Interviewer: How does a nanobody grip a largely helical patch where greasy side chains lie among charged and polar ones? The target is a bacterial anti-anti-sigma factor.

Target sequence: MPILTDLSDSGSALTIKIIGKFNFPMASDFRRAYTSSDQVAEYFLDLQNTEYLDSSALGMIIALWEYVERDKTRITIINANEEVTKILKSANFDQLLNMSNA

Starting nanobody: QVQLQESGGGLVQPGGSLRLSCAASGRSISNALLSWFRQAPGKEREFVAVALPGGGGTFYADSVQGRFTVSRDDAKNTVYLQMNSLKPEDTAVYYCAIMADPAPGHIEVYWGQGTQVTVSA

Designer: It has to cover the nonpolar surface without stranding polar groups away from water. Every structure and binding effect here is computed, and none is measured. Numbering is sequential along each chain, with no antibody scheme.

Interviewer: The first mutant is p.Phe59Tyr/p.Pro102Val. What do those binder residues do?

Designer: Phe59 in CDR2 lies against target Ile62, Ala63 and Glu66, while Pro102 in CDR3 has no lasting contact. Predicted binding is much stronger, making this the running best. Tyr59 keeps Ile62 and Glu66, and Val102 still has no steady partner. The hydroxyl may suit this polar edge, or valine may relax the loop; neither swap can be credited alone.

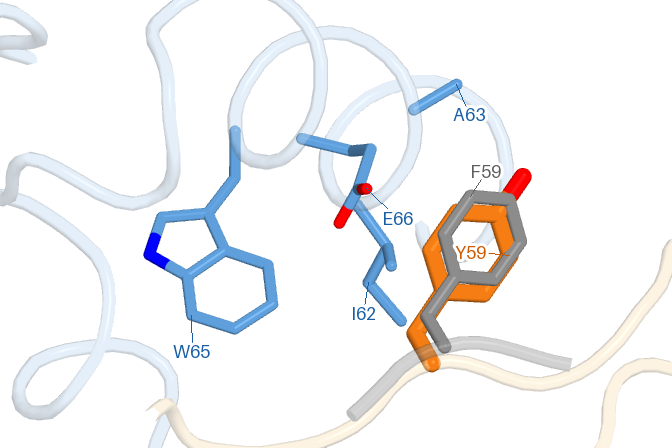
The p.Phe59Tyr swap near target Ile62, Ala63, Trp65 and Glu66, with the old side chain gray, the new one orange and the target blue. The close-ups each come from a single predicted structure, whose polar contacts are dashed; the text follows the consensus of the predictions, so the two can differ.

Interviewer: What about p.Tyr59Phe/p.Ala100Glu?

Designer: Tyr59 touches target Ile62 and Glu66; Ala100 in CDR3 makes no steady contact. The mutant underperforms in silico. Phe59 regains Ala63, and Glu100 finds no partner. The lost hydroxyl or the added charge could be responsible.

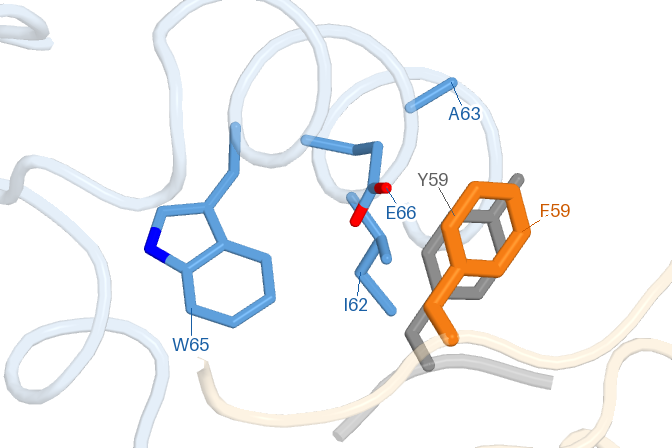
The p.Tyr59Phe swap beside target Ile62, Ala63 and Glu66.

Interviewer: How does p.Asp101Arg fare?

Designer: Asp101 in CDR3 hydrogen-bonds to target Ser55 and its backbone, close to the like-charged Asp54. The swap is expected to hurt badly, and the complex cannot be modelled reliably. Those short-range hydrogen bonds probably matter more than relieving the repulsion.

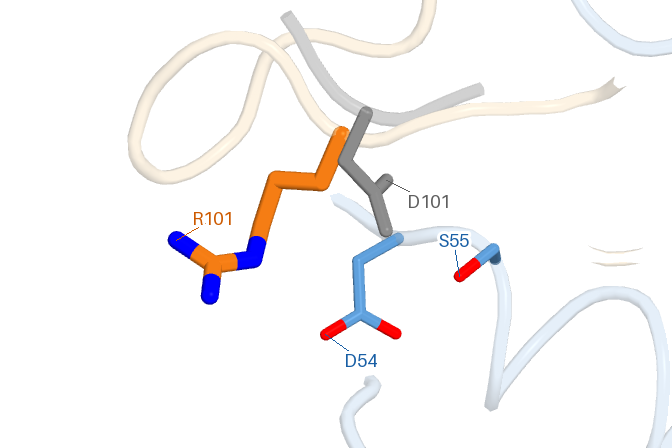
The p.Asp101Arg swap near target Asp54 and Ser55.

Interviewer: And p.Leu33Arg, in CDR1?

Designer: Leu33 rests against target Ser55 and Leu58. Predicted binding is far weaker, with no trustworthy arrangement of the partners. Burying a charge against this nonpolar surface is probably costly.

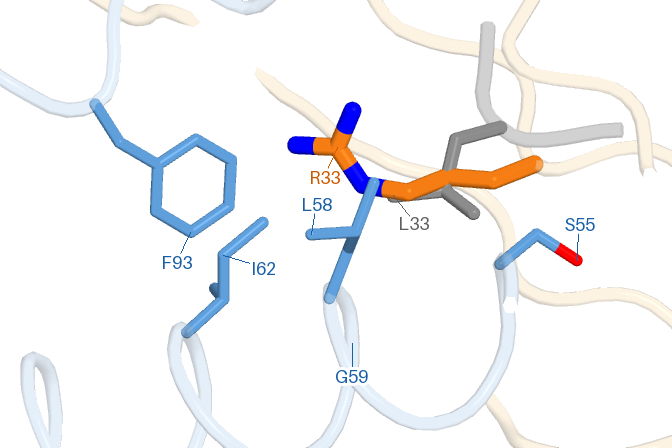
The p.Leu33Arg swap near target Ser55, Leu58 and Ile62.

Interviewer: What happens with p.Ile107Val?

Designer: Ile107 in CDR3 meets target Asp54, Leu58 and Ile87. Predicted binding is about the same, so the running best keeps isoleucine. Valine loses Leu58 but holds the others, suggesting that a slightly smaller branched group suffices.

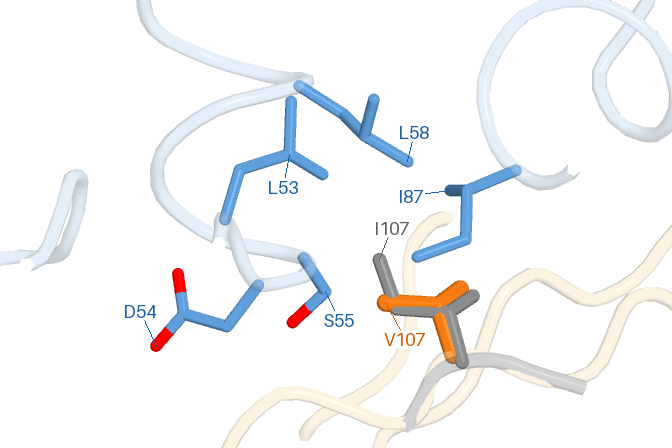
The p.Ile107Val swap among target Asp54, Leu58 and Ile87.

Interviewer: And p.Met99Trp?

Designer: Met99 in CDR3 touches target Leu58 and Ala91. The swap is expected to reduce affinity sharply. Tryptophan adds target Phe93, but binder Val109 loses Ala91 and binder Trp111 loses Asn92. The rigid ring may be too bulky here.

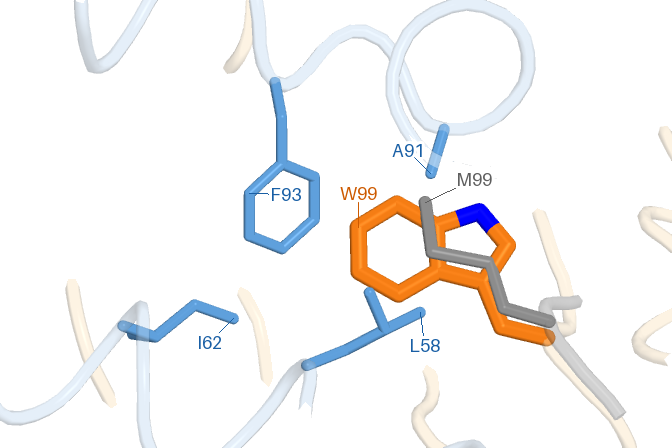
The p.Met99Trp swap near target Leu58, Ala91 and Phe93.

Interviewer: What does p.Ile107Tyr do?

Designer: It replaces the side chain nestled against target Asp54, Leu58 and Ile87. The mutant underperforms severely in silico and yields no dependable binding geometry. A large, flat ring probably cannot fit that space.

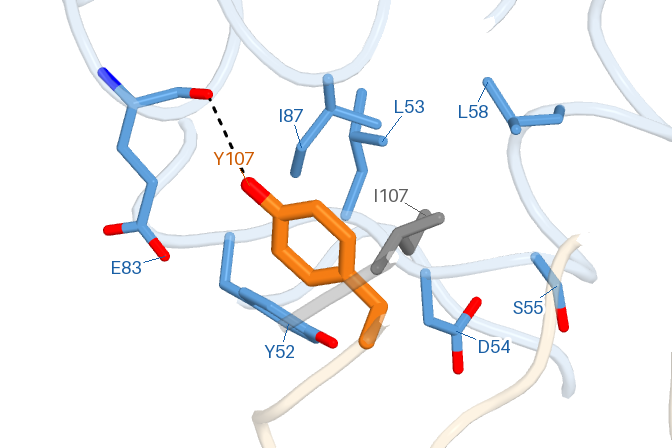
The p.Ile107Tyr swap near target Asp54, Leu58 and Ile87.

Interviewer: How about p.Met99Leu?

Designer: Again the methionine on target Leu58 and Ala91 goes. This mutant outperforms the running best in silico and replaces it. Leu99 keeps Ala91, and binder Tyr59 gains Ala63. Compact, less flexible leucine may fit more easily, but the contacts don't explain the gain: the Val109 and Trp111 losses seen with tryptophan recur.

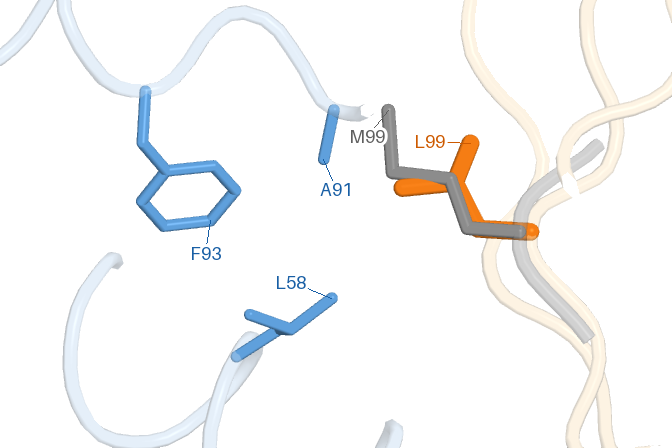
The p.Met99Leu swap near target Leu58, Ala91 and Phe93.

Interviewer: And p.Ile107Arg?

Designer: Ile107 still sits by target Asp54, Leu58 and Ile87. Predicted binding is much weaker, and the binder's placement becomes uncertain. Arginine could in principle pair with Asp54, but its length and charge likely suit the greasy neighbours poorly.

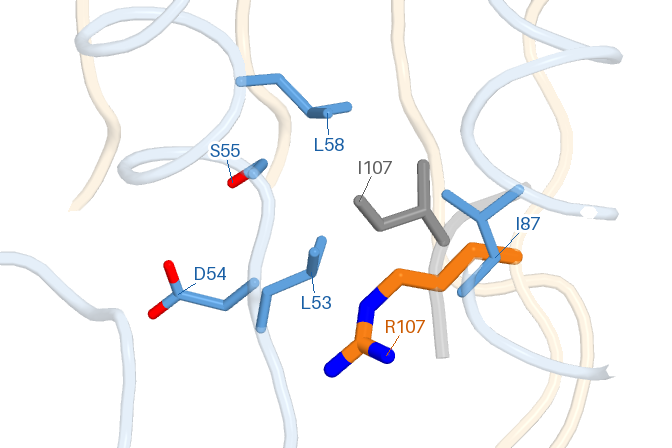
The p.Ile107Arg swap near target Asp54, Leu58 and Ile87.

Interviewer: What about p.Ile107His?

Designer: The same isoleucine contacts are at stake. Histidine is expected to hurt greatly, and no reliable complex emerges. Even a smaller polar ring seems a poor substitute for branched hydrocarbon.

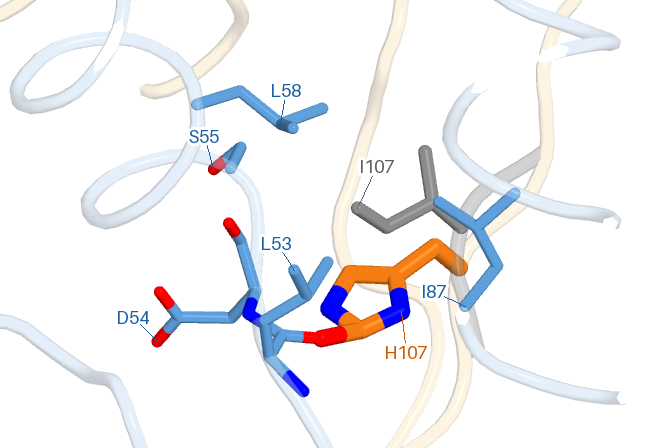
The p.Ile107His swap near target Asp54, Leu58 and Ile87.

Interviewer: How does p.Leu33Met compare?

Designer: In the running best, Leu33 touches target Ser55. Predicted affinity is essentially unchanged, and leucine stays. Methionine reaches Leu58 and Ile62 instead. Given the arginine result, the position seems to need nonpolar character more than an exact shape.

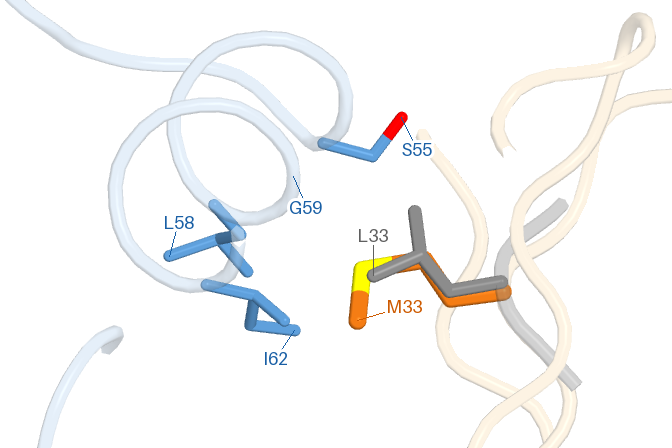
The p.Leu33Met swap near target Ser55, Leu58 and Ile62.

Interviewer: What comes of p.Asp101Glu/p.Gly105Tyr?

Designer: Asp101 hydrogen-bonds to target Ser55, while Gly105 in CDR3 only grazes Tyr52, Leu53 and Ile87. Together the swaps are expected to reduce affinity greatly. Tyr105 meets target Lys21 and Tyr52 and hydrogen-bonds to Asn23, but Glu101 loses the Ser55 bonds while staying near Asp54. That loss is a plausible cause, though the tyrosine may share the blame.

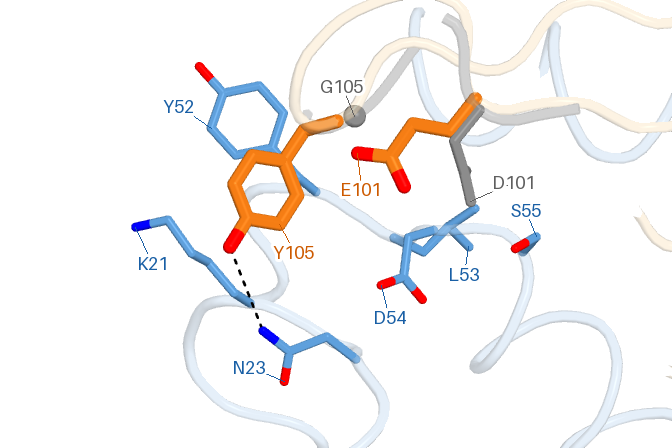
The p.Asp101Glu/p.Gly105Tyr swaps near target Lys21, Asn23, Tyr52, Asp54 and Ser55.

Interviewer: And p.Ile107Val/p.Val109Leu, both in CDR3?

Designer: Ile107 contacts target Asp54, Leu58 and Ile87, and Val109 contacts Ser90. The pair underperforms by a wide margin in silico. Val107 loses Leu58, while Leu109 keeps Ser90. Since Val107 alone is neutral in the earlier Met99 background, suspicion falls on Leu109 or the combination, though the contacts show no clear cause.

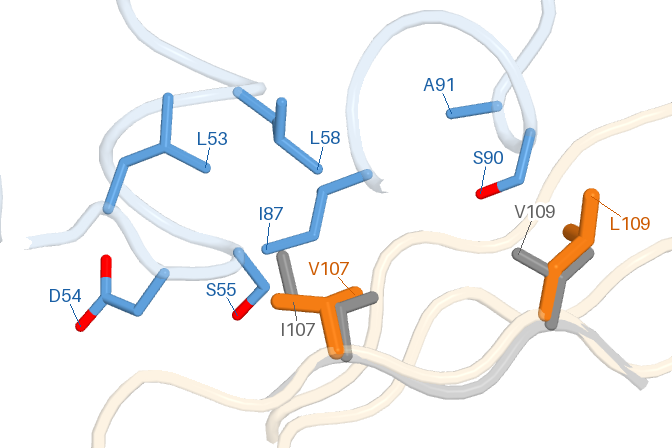
The p.Ile107Val/p.Val109Leu swaps near target Leu58, Ile87, Ser90 and Ala91.

Interviewer: What does p.Tyr59Arg bring?

Designer: Tyr59 covers target Ile62, Ala63 and Glu66. Predicted binding is far weaker. Arginine keeps Ile62 and forms a salt bridge with Glu66, but Ala63 is lost, as are backbone hydrogen bonds between binder Arg45 and Phe47 and target Gln95. An exposed ion pair apparently cannot replace the ring's broad cover.

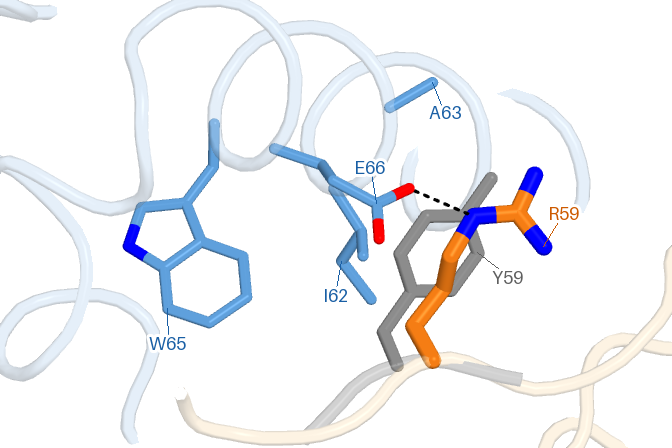
The p.Tyr59Arg swap beside target Ile62, Ala63 and Glu66.

Interviewer: And p.Gly105Ser?

Designer: Gly105 brushes target Tyr52, Leu53 and Ile87. The swap is expected to hurt. Serine does settle against Tyr52, so the cost may lie in the loop, where glycine permits backbone angles that other residues resist.

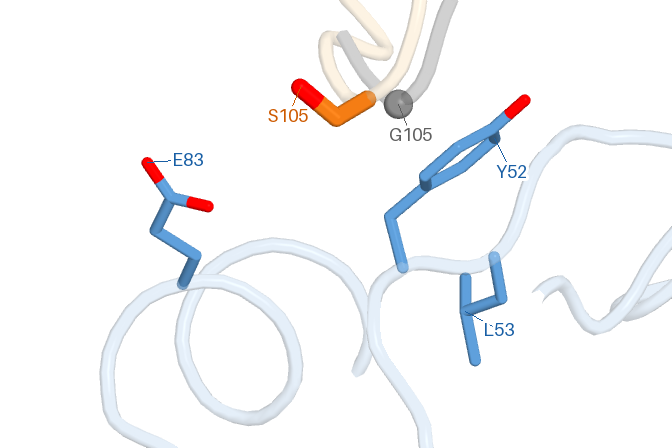
The p.Gly105Ser swap near target Tyr52, Leu53 and Glu83.

Interviewer: What about p.Leu52Asn, in CDR2?

Designer: Leu52 lies over target Gly59. The swap is expected to enhance affinity and joins the running best. Asparagine keeps that contact and hydrogen-bonds to the Gly59 backbone, which glycine leaves accessible. Binder Asn31 also gains a backbone hydrogen bond with Ser55, and binder Leu33 trades Ser55 for Leu58 and Phe93. The added polar pairing likely helps.

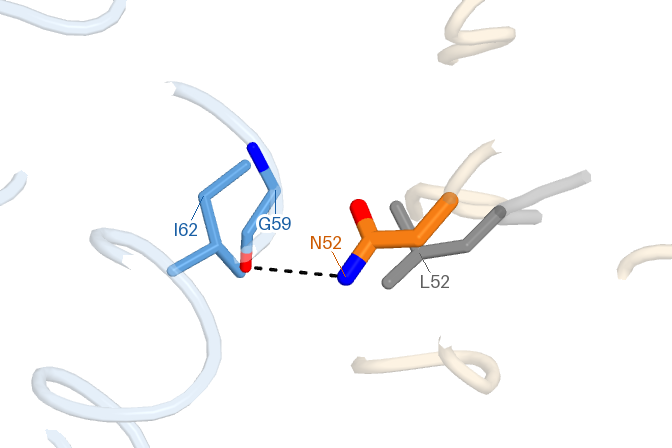
The p.Leu52Asn swap near target Gly59 and Ile62.

Interviewer: Which design is best overall?

Designer: The one carrying p.Leu52Asn/p.Phe59Tyr/p.Met99Leu/p.Pro102Val. Its interface is modelled with confidence, and predicted binding is much stronger than at the start.

Final nanobody: QVQLQESGGGLVQPGGSLRLSCAASGRSISNALLSWFRQAPGKEREFVAVANPGGGGTYYADSVQGRFTVSRDDAKNTVYLQMNSLKPEDTAVYYCAILADVAPGHIEVYWGQGTQVTVSA

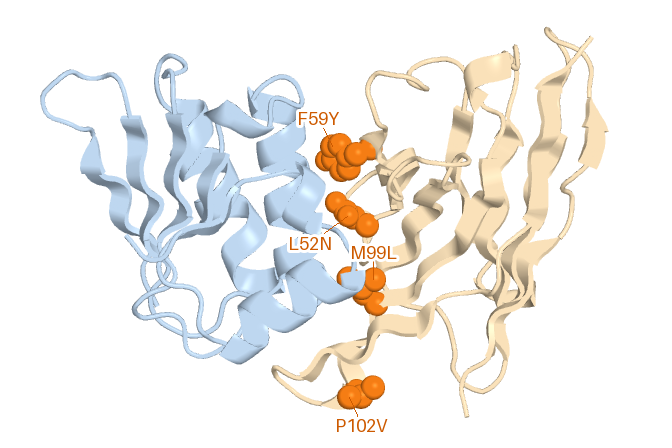
The final complex, with the target pale blue, the binder pale orange and side chains that differ from the start as orange spheres.

Interviewer: So what does this target want from a binder?

Designer: The predictions favor modest aliphatic side chains over target Leu58, Ile87, Ala91 and Phe93: leucine or methionine at binder position 33, leucine at 99, isoleucine or valine at 107, and probably valine at 109. They favor an aromatic ring at 59 across the Ile62 helix, hydrogen bonds from Asp101 to target Ser55 and from Asn52 to target Gly59, and glycine at 105.

Binder framework residues Phe37, Arg45, Phe47, Asp62 and Trp111 supply further contacts, including a salt bridge from Asp62 to target Arg70, though no swap tests them. The predictions disfavor rings at 99 and 107, and arginine at 33, 59, 101 or 107, even where a target acid lies nearby.